The target was a helix-turn-helix domain-containing protein from Lentzea, or possibly just one domain of it: MSTGGRNQLGTDLDELRLLAGLSYRELARRTGCARSTLHDALTGRRFPRLDTVLAIARACGGDITRWRLRWVAACRRSGAAHGRDDVDQTQLTGVV

The starting binder was a nanobody of 113 residues: DVQLQASGGGSVQAGGSLRLSCVASQNIFLFLGMGWYRQVPGSQRERVALINKRPKYIAGSVEGRFTISRDNAKNSIYLQMNNLKPEDSAVYYCRAGGIWDYWGQGTQVTVSS

Backbone model:
Amino acid sequence: MSTGGRNQLGTDLDELRLLAGLSYRELARRTGCARSTLHDALTGRRFPRLDTVLAIARACGGDITRWRLRWVAACRRSGAAHGRDDVDQTQLTGVV
Amino acid sequence: DVQLQASGGGSVQAGGSLRLSCVASQNIFLFLGMGWYRQVPGSQRERVALINKRPKYIAGSVEGRFTISRDNAKNSIYLQMNNLKPEDSAVYYCRAGGIWDYWGQGTQVTVSS
């Protein structure tokens, strides 16, 4: 069963991987994550940990600061804890 | 503040062609990539094609029939859809990456037998 925020974050990470031209196997090598962990995160089946998100983003050439902000936003929608220092960059473009 | 305008949908018979266009309100250099997704009511949205400076993904079900392209001067991407089949019928959505997700409104493609 999927949830909106978690599915979107995982789907967007998978999009980043595809734009970088990496297979799951190649991504596993670059991140050190198990392929099953990557599959769960990238399909939106499980809400990924911040360190997993940042490892994937780094391996794919993504902007680490932007992906941290996206993780924080998705974490708020899922009801996970927030309010840490890594959420002080909650200035969000496009928020009304 | 980023707007994506998708157009070019319509009704065609199987074997026909359509060209979808998506125009961005900002310079598309600002995005990590752009792409097309499609959705049939009651189903999950399916990734169809992605492009950054060059095509990076095409769904297996449309490979050889659909081509994604980009025109930086017009802030646009395109999806050329050839040899259309009834299973290609869906609402097609344009997407651009960035700090936040940007989606266009859908354009309906209907392929009849």
């Amino acid at each position: 069963m999927s949830t909106g925020g978690r599915n979107q974050l995982g789907t967007d990470l998978d999009e980043l991987r595809l734009l970088a031209g990496l297979s799951y196997r190649e991504l596993a090598r670059r991140t050190g994550c198990a392929r099953s962990t990557l599959h769960d995160a990238l399909t939106g089946r499980r809400f990924p940990r911040l360190d997993t998100v940042l490892a994937i983003a780094r391996a794919c050439g993504g902007d680490i600061t932007r992906w941290r902000l996206r993780w924080v936003a998705a974490c708020r929608r899922s009801g996970a804890a927030h309010g840490r220092d890594d959420v002080d960059q909650t200035q969000l473009t496009g928020v009304v | 503040d980023v707007q994506l305008q998708a157009s070019g949908g319509g009704s065609v018979q199987a074997g026909g062609s359509l060209r979808l266009s998506c125009v961005a309100s900002q310079n598309i250099f600002l995005f990590l990539g752009m792409g097309w997704y499609r959705q049939v009511p009651g189903s999950q949205r399916e990734r169809v094609a992605l492009i950054n400076k060059r095509p990076k993904y095409i769904a297996g079900s449309v490979e050889g029939r659909f081509t994604i392209s980009r025109d930086n001067a017009k802030n646009s991407i395109y999806l050329q859809m050839n040899n259309l089949k009834p299973e290609d019928s869906a609402v097609y959505y344009c997407r651009a990456g960035g700090i936040w997700d940007y989606w266009g409104q859908g354009t309906q493609v209907t392929v009849s037998s």

The site was mostly helical. One stretch of the target set the charged D12, D14 and E15 beside the hydrophobic L18 and L19, and another supplied R66 and R70. Numbering runs sequentially along each chain, without an antibody scheme. The structures and outcomes that follow came from a structural model, so they are plausible predictions that no experiment has checked.

At the start, the binder's CDR2 covered the target's leucines with L50, K56 and Y57, while its N52 hydrogen-bonded to the backbone of L19. From the framework, Y37 hydrogen-bonded to target E15 and R47 paired with D14. In CDR3, R95 formed salt bridges with target D12 and E15, I99 lay against R66, and D101 paired with R70. Each variant was built on the working design, the best one so far, and compared with it.

## Variant 1: L50P

L50P, in CDR2, was strongly disfavored by the calculation. The binder's leucine had rested against target E15, L18 and L19, and with proline the model could not place the binder reliably. Proline has less reach and lacks a backbone NH, so it may have both emptied a hydrophobic contact and disturbed the strand beneath it.

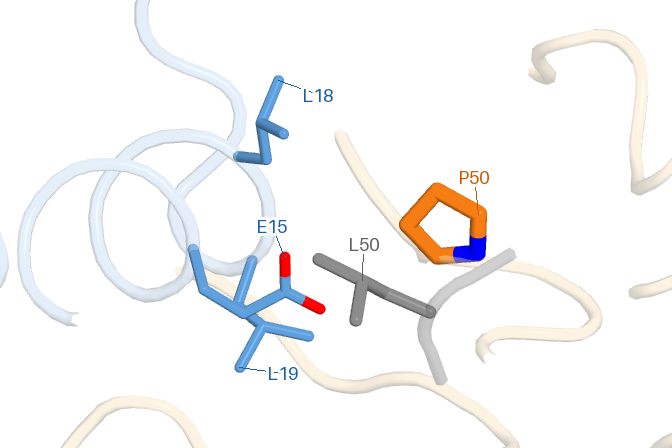
L50P is shown beside target E15, L18 and L19, with the old side chain gray, the new one orange and the target's residues blue. Only one of the repeated predictions is pictured each time, with dashes for its possible hydrogen bonds; some don't hold up in repeat predictions, and the text doesn't count them.

## Variant 2: G33K/I51L

By the model, G33K/I51L was much less likely to bind. The binder's G33, in CDR1, and I51, in CDR2, had each only grazed target L19, and the variant had no dependable binding arrangement. A lysine may have been too large for the space a glycine left, but the isoleucine changed too, and either could have been responsible.

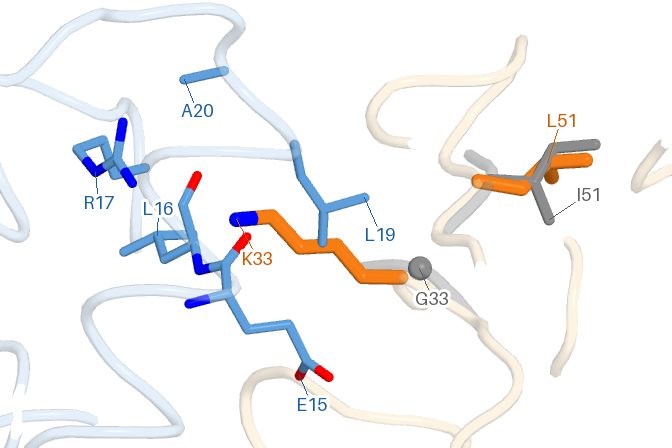
G33K/I51L is laid onto the earlier design's pose, near target E15, L16, R17, L19 and A20.

## Variant 3: N52Q

The calculation disfavored N52Q. This CDR2 asparagine had hydrogen-bonded to the backbone of target L19, and with glutamine the docking became uncertain. Both side chains end in an amide, but glutamine is longer by a methylene group, which suggested that there was little room for extra length here.

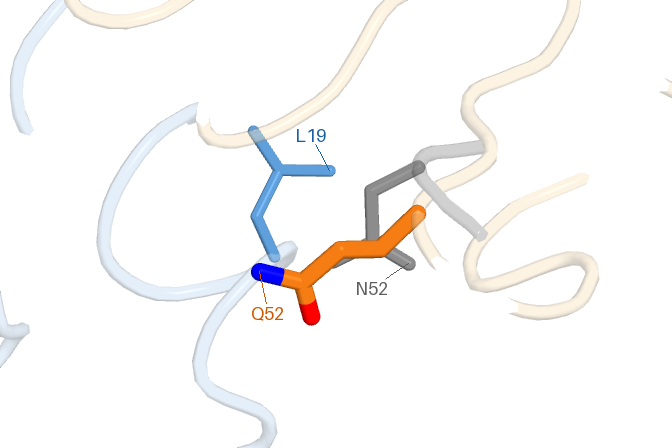
N52Q is shown with target L19.

## Variant 4: L50Y/N52F

L50Y/N52F made binding far less likely, by the model. The binder gave up the leucine that met target E15, L18 and L19 and the asparagine that bonded to the L19 backbone, and no convincing complex emerged. Aromatic rings often suit a leucine patch, but these may have crowded it, and phenylalanine has no side-chain hydrogen bond to offer. Their separate effects were unknown.

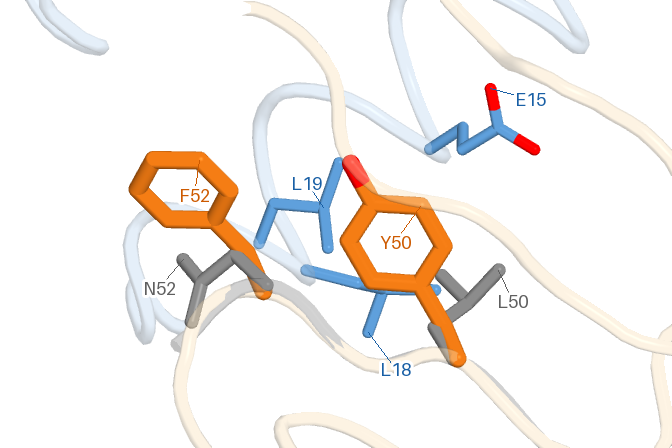
L50Y/N52F is superimposed on the earlier design's pose, beside target E15, L18 and L19.

## Variant 5: G33D/Y57F

The pair G33D/Y57F was heavily disfavored by the calculation. The binder's G33 had skimmed target L19 and its Y57 had leaned on L18, but the variant's position could not be trusted. Phenylalanine kept the ring and lost only a hydroxyl, whereas aspartate added bulk and charge near a hydrophobic surface. That made position 33 the likelier culprit, though it was never changed alone. After all these attempts, the starting nanobody was still the working design.

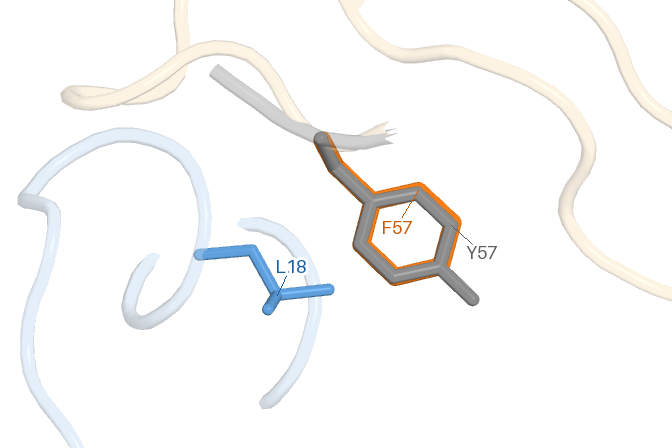
The Y57F substitution is shown with target L18.

## Variant 6: Y57W/G97S

The calculation favored Y57W/G97S. The binder's W57 lay against target L18, as the tyrosine had, and S97 in CDR3 brushed D12, where glycine had made no lasting contact. The binder also resettled, so that the CDR1 backbone at F29, L30 and F31 hydrogen-bonded to target R66. In exchange, R47 lost its bond to the target's T11 backbone, and both N52's bond and K56's contact with L19 disappeared.

The broader ring may have covered the leucine better, and the new hold on R66 may have helped, but neither substitution could take the credit alone. Both entered the working design.

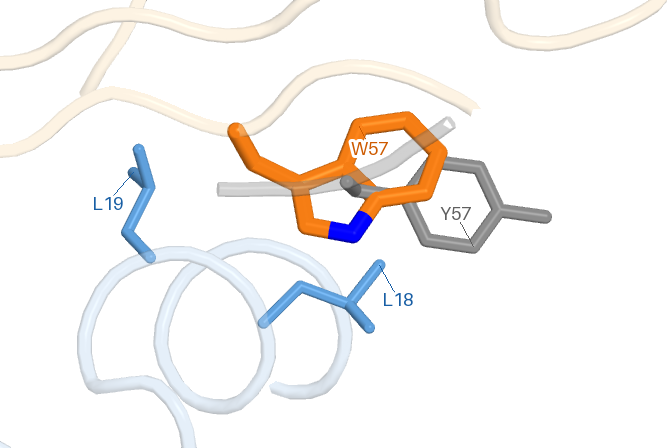
The Y57W substitution is shown beside target L18 and L19.

## Variant 7: L32W

With L32W in CDR1, the binder was less likely to bind, by the model. Its leucine had nestled against target R66, W67 and R70. Tryptophan kept the arginines but lost W67, and the backbone bonds from binder F29 and F31 to R66 broke. The larger ring probably fitted poorly and displaced the loop, so the leucine stayed.

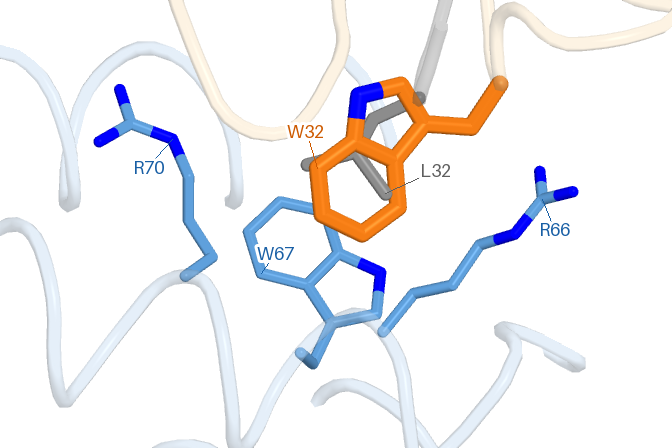
L32W is shown among target R66, W67 and R70.

## Variant 8: D101V

D101V, in CDR3, was favored by the calculation. By this stage the binder's aspartate touched and hydrogen-bonded to target Q8, and valine kept the touch without the bond. As the binder readjusted, its R47 let go of target E15 and its K53 came near the similarly positive R66.

Those contacts did not explain the gain. One possibility was relief from an awkward negative charge, since D101 had sat near target D12 in the starting complex. V101 was carried forward.

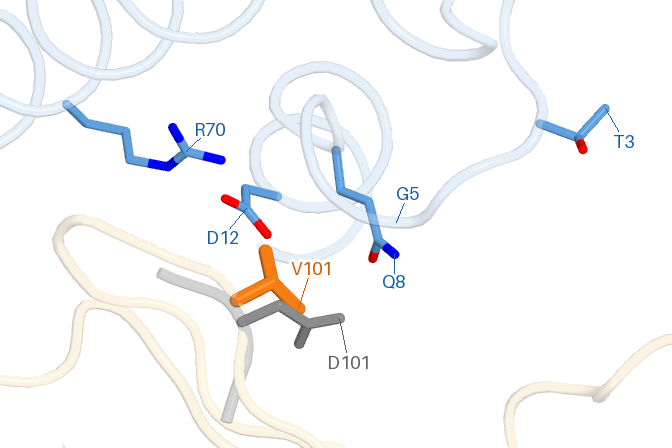
D101V is shown with target T3, G5, Q8, D12 and R70.

## Variant 9: P55N

By the model, P55N was more likely to bind. The CDR2 proline had simply rested on target L19, while asparagine kept that contact and added a hydrogen bond to the L19 backbone. The binder moved as well, bringing its N52 against L19 and letting its R54 bond to the backbone of target G61. A small polar residue seemed well suited to this edge of the hydrophobic patch, and removing proline may have freed the loop. N55 joined the working design.

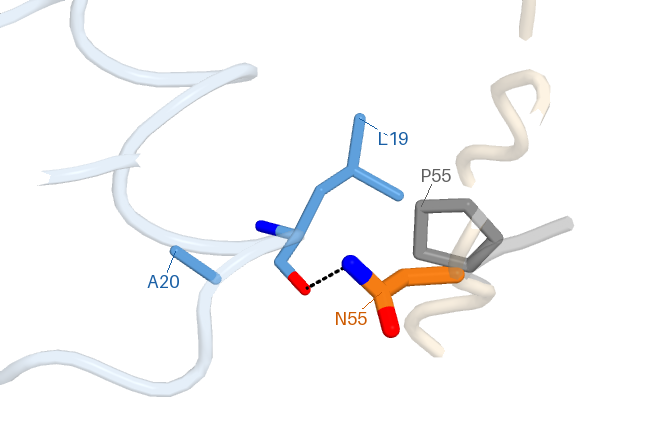
P55N is shown beside target L19 and A20.

## Variant 10: I99Y

I99Y was neither favored nor disfavored by the calculation. The CDR3 isoleucine now lay against target L69, and tyrosine met A73 instead, a helical turn further along. One nonpolar contact had apparently been traded for another of similar worth, and the working design kept I99.

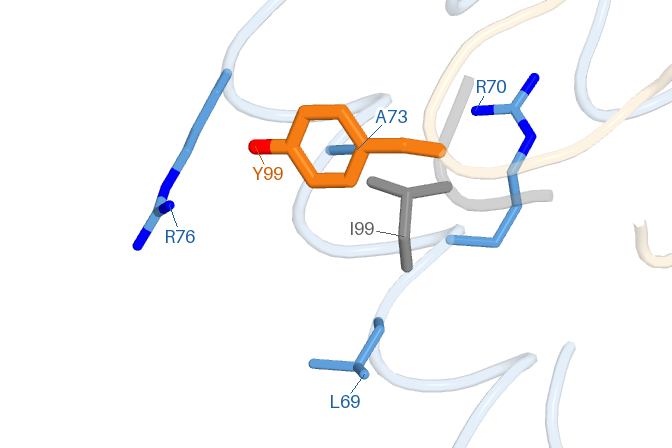
I99Y is shown with target L69, R70, A73 and R76.

## Variant 11: L30I/W100G

The modelled likelihood of binding was essentially unchanged by L30I/W100G. In CDR1, L30 was by now in only faint contact with target R66, and I30 hydrogen-bonded to it through the backbone. In CDR3, W100 had covered target A73 and R77, whereas glycine hardly reached R77. Either the big ring contributed little or the new bond offset its loss. Neither substitution was kept.

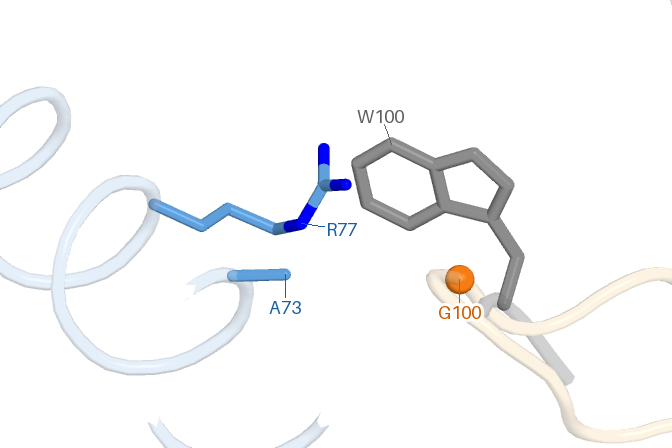
The W100G substitution is shown beside target A73 and R77.

## Variant 12: W57M

W57M was disfavored by the calculation. The binder's tryptophan now spanned target L18 and L19, but methionine reached only L18. Both are hydrophobic, so the breadth of the ring probably mattered, a flexible chain being too narrow to cover the pair. W57 remained.

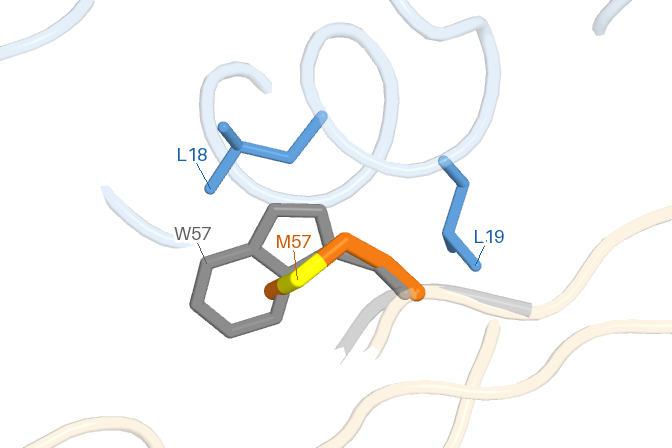
W57M is shown with target L18 and L19.

## Variant 13: L30M/G98S

L30M/G98S left the binder about as likely to bind as before, by the model. The light touches of binder L30 on target R66 and of G98 on R70 both became hydrogen bonds from the binder's backbone. Such bonds must repay the cost of shedding water, which may be why they brought no clear gain. The working design stayed as it was.

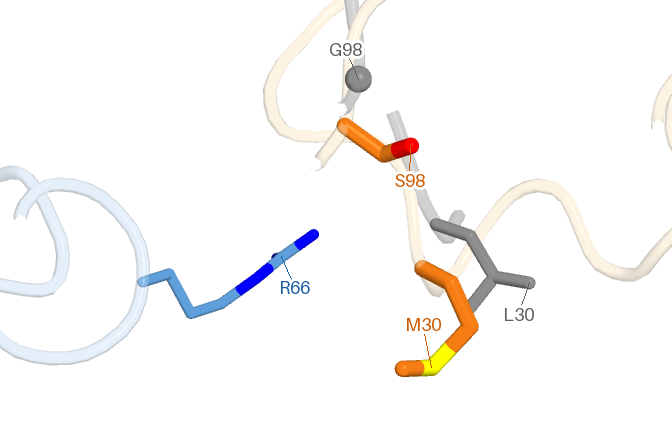
L30M/G98S is shown with target R66.

## Variant 14: L50Q

The calculation strongly disfavored L50Q. The binder's glutamine still met target E15 and L19 but lost the leucine's contact with L18. Binder N55 also lost its bond to the L19 backbone, while R47 drew up against D14. A polar amide was probably a poor partner for the target's leucines. Together with the earlier proline and tyrosine variants, this suggested that position 50 needed both leucine's shape and its hydrophobicity.

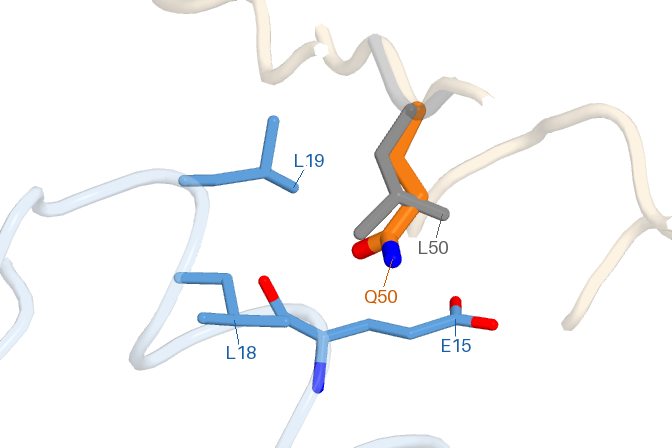
L50Q is shown beside target E15, L18 and L19.

## Variant 15: N52K

N52K lowered the modelled likelihood of binding. The binder's asparagine had sat against target L19, which lysine scarcely reached. The binder changed position, and its R54 and N55 lost their bonds to the backbone at target G61 and L19. Its K53 moved away from target R66, but that relief was evidently not enough. As with glutamine and phenylalanine, a larger residue seemed to fit this spot poorly.

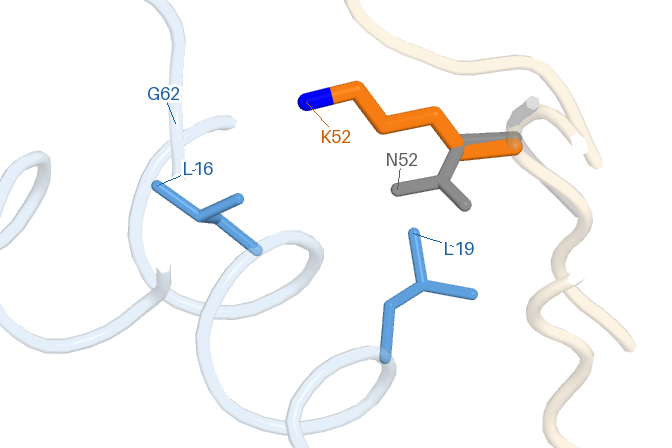
N52K is shown near target L16, L19 and G62, with the old binder laid onto the new pose.

## Variant 16: R95N

By the model, R95N was less likely to bind. This CDR3 arginine had formed salt bridges with target D12 and E15, hydrogen-bonded to Q8 and lain along T11. Asparagine, short and neutral, held on to none of them. In the rearranged complex, binder R47 switched from target D14 to E15, S97 bonded to D12, and F29 lost its bond to R66. The new contacts apparently could not replace a long, positive side chain reaching both acids.

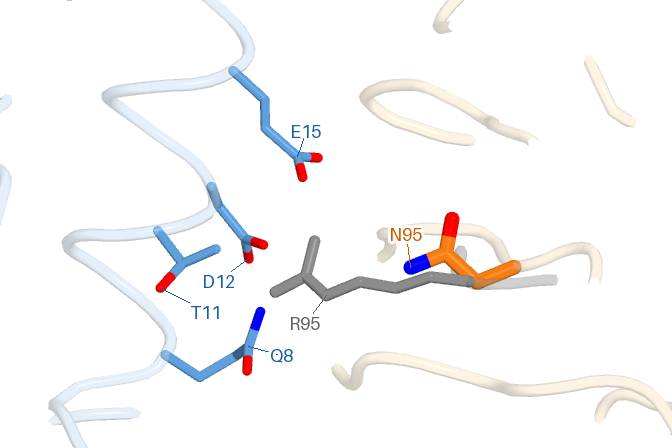
R95N is shown with target Q8, T11, D12 and E15.

## What the target wanted

The best design overall carried P55N/Y57W/G97S/D101V. The calculation favored it strongly over the starting nanobody and modelled its interface with confidence.

Its sequence was: DVQLQASGGGSVQAGGSLRLSCVASQNIFLFLGMGWYRQVPGSQRERVALINKRNKWIAGSVEGRFTISRDNAKNSIYLQMNNLKPEDSAVYYCRASGIWVYWGQGTQVTVSS

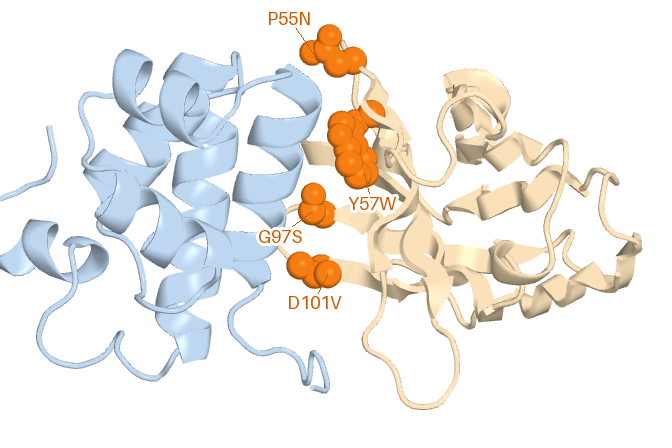
The whole final complex is shown with the target pale blue, the binder pale orange and the side chains that differ from the start as orange spheres.

The predictions favored close hydrophobic cover for target L18 and L19, with leucine at binder position 50 and a broad ring at 57. Beside these they preferred compact asparagines at 52 and 55, the latter bonding to the target's backbone. For the acidic stretch they favored a long, positive residue at 95 to meet D12 and E15, accompanied by R47 on D14 and Y37 on E15, which were never varied. At 101, next to target Q8, neutral valine was preferred to aspartate.

Against target R66, W67 and R70, the model favored the moderate size of leucine at binder position 32, with the CDR1 backbone bonding to R66. Positions 30 and 98 to 100 looked more tolerant, although most were changed only in pairs. The predictions argued against proline or a polar residue at 50, larger residues at 32 and 52, a narrow chain at 57 and a short, neutral one at 95. Less certainly, they also argued against replacing the glycine at 33 with a charged residue.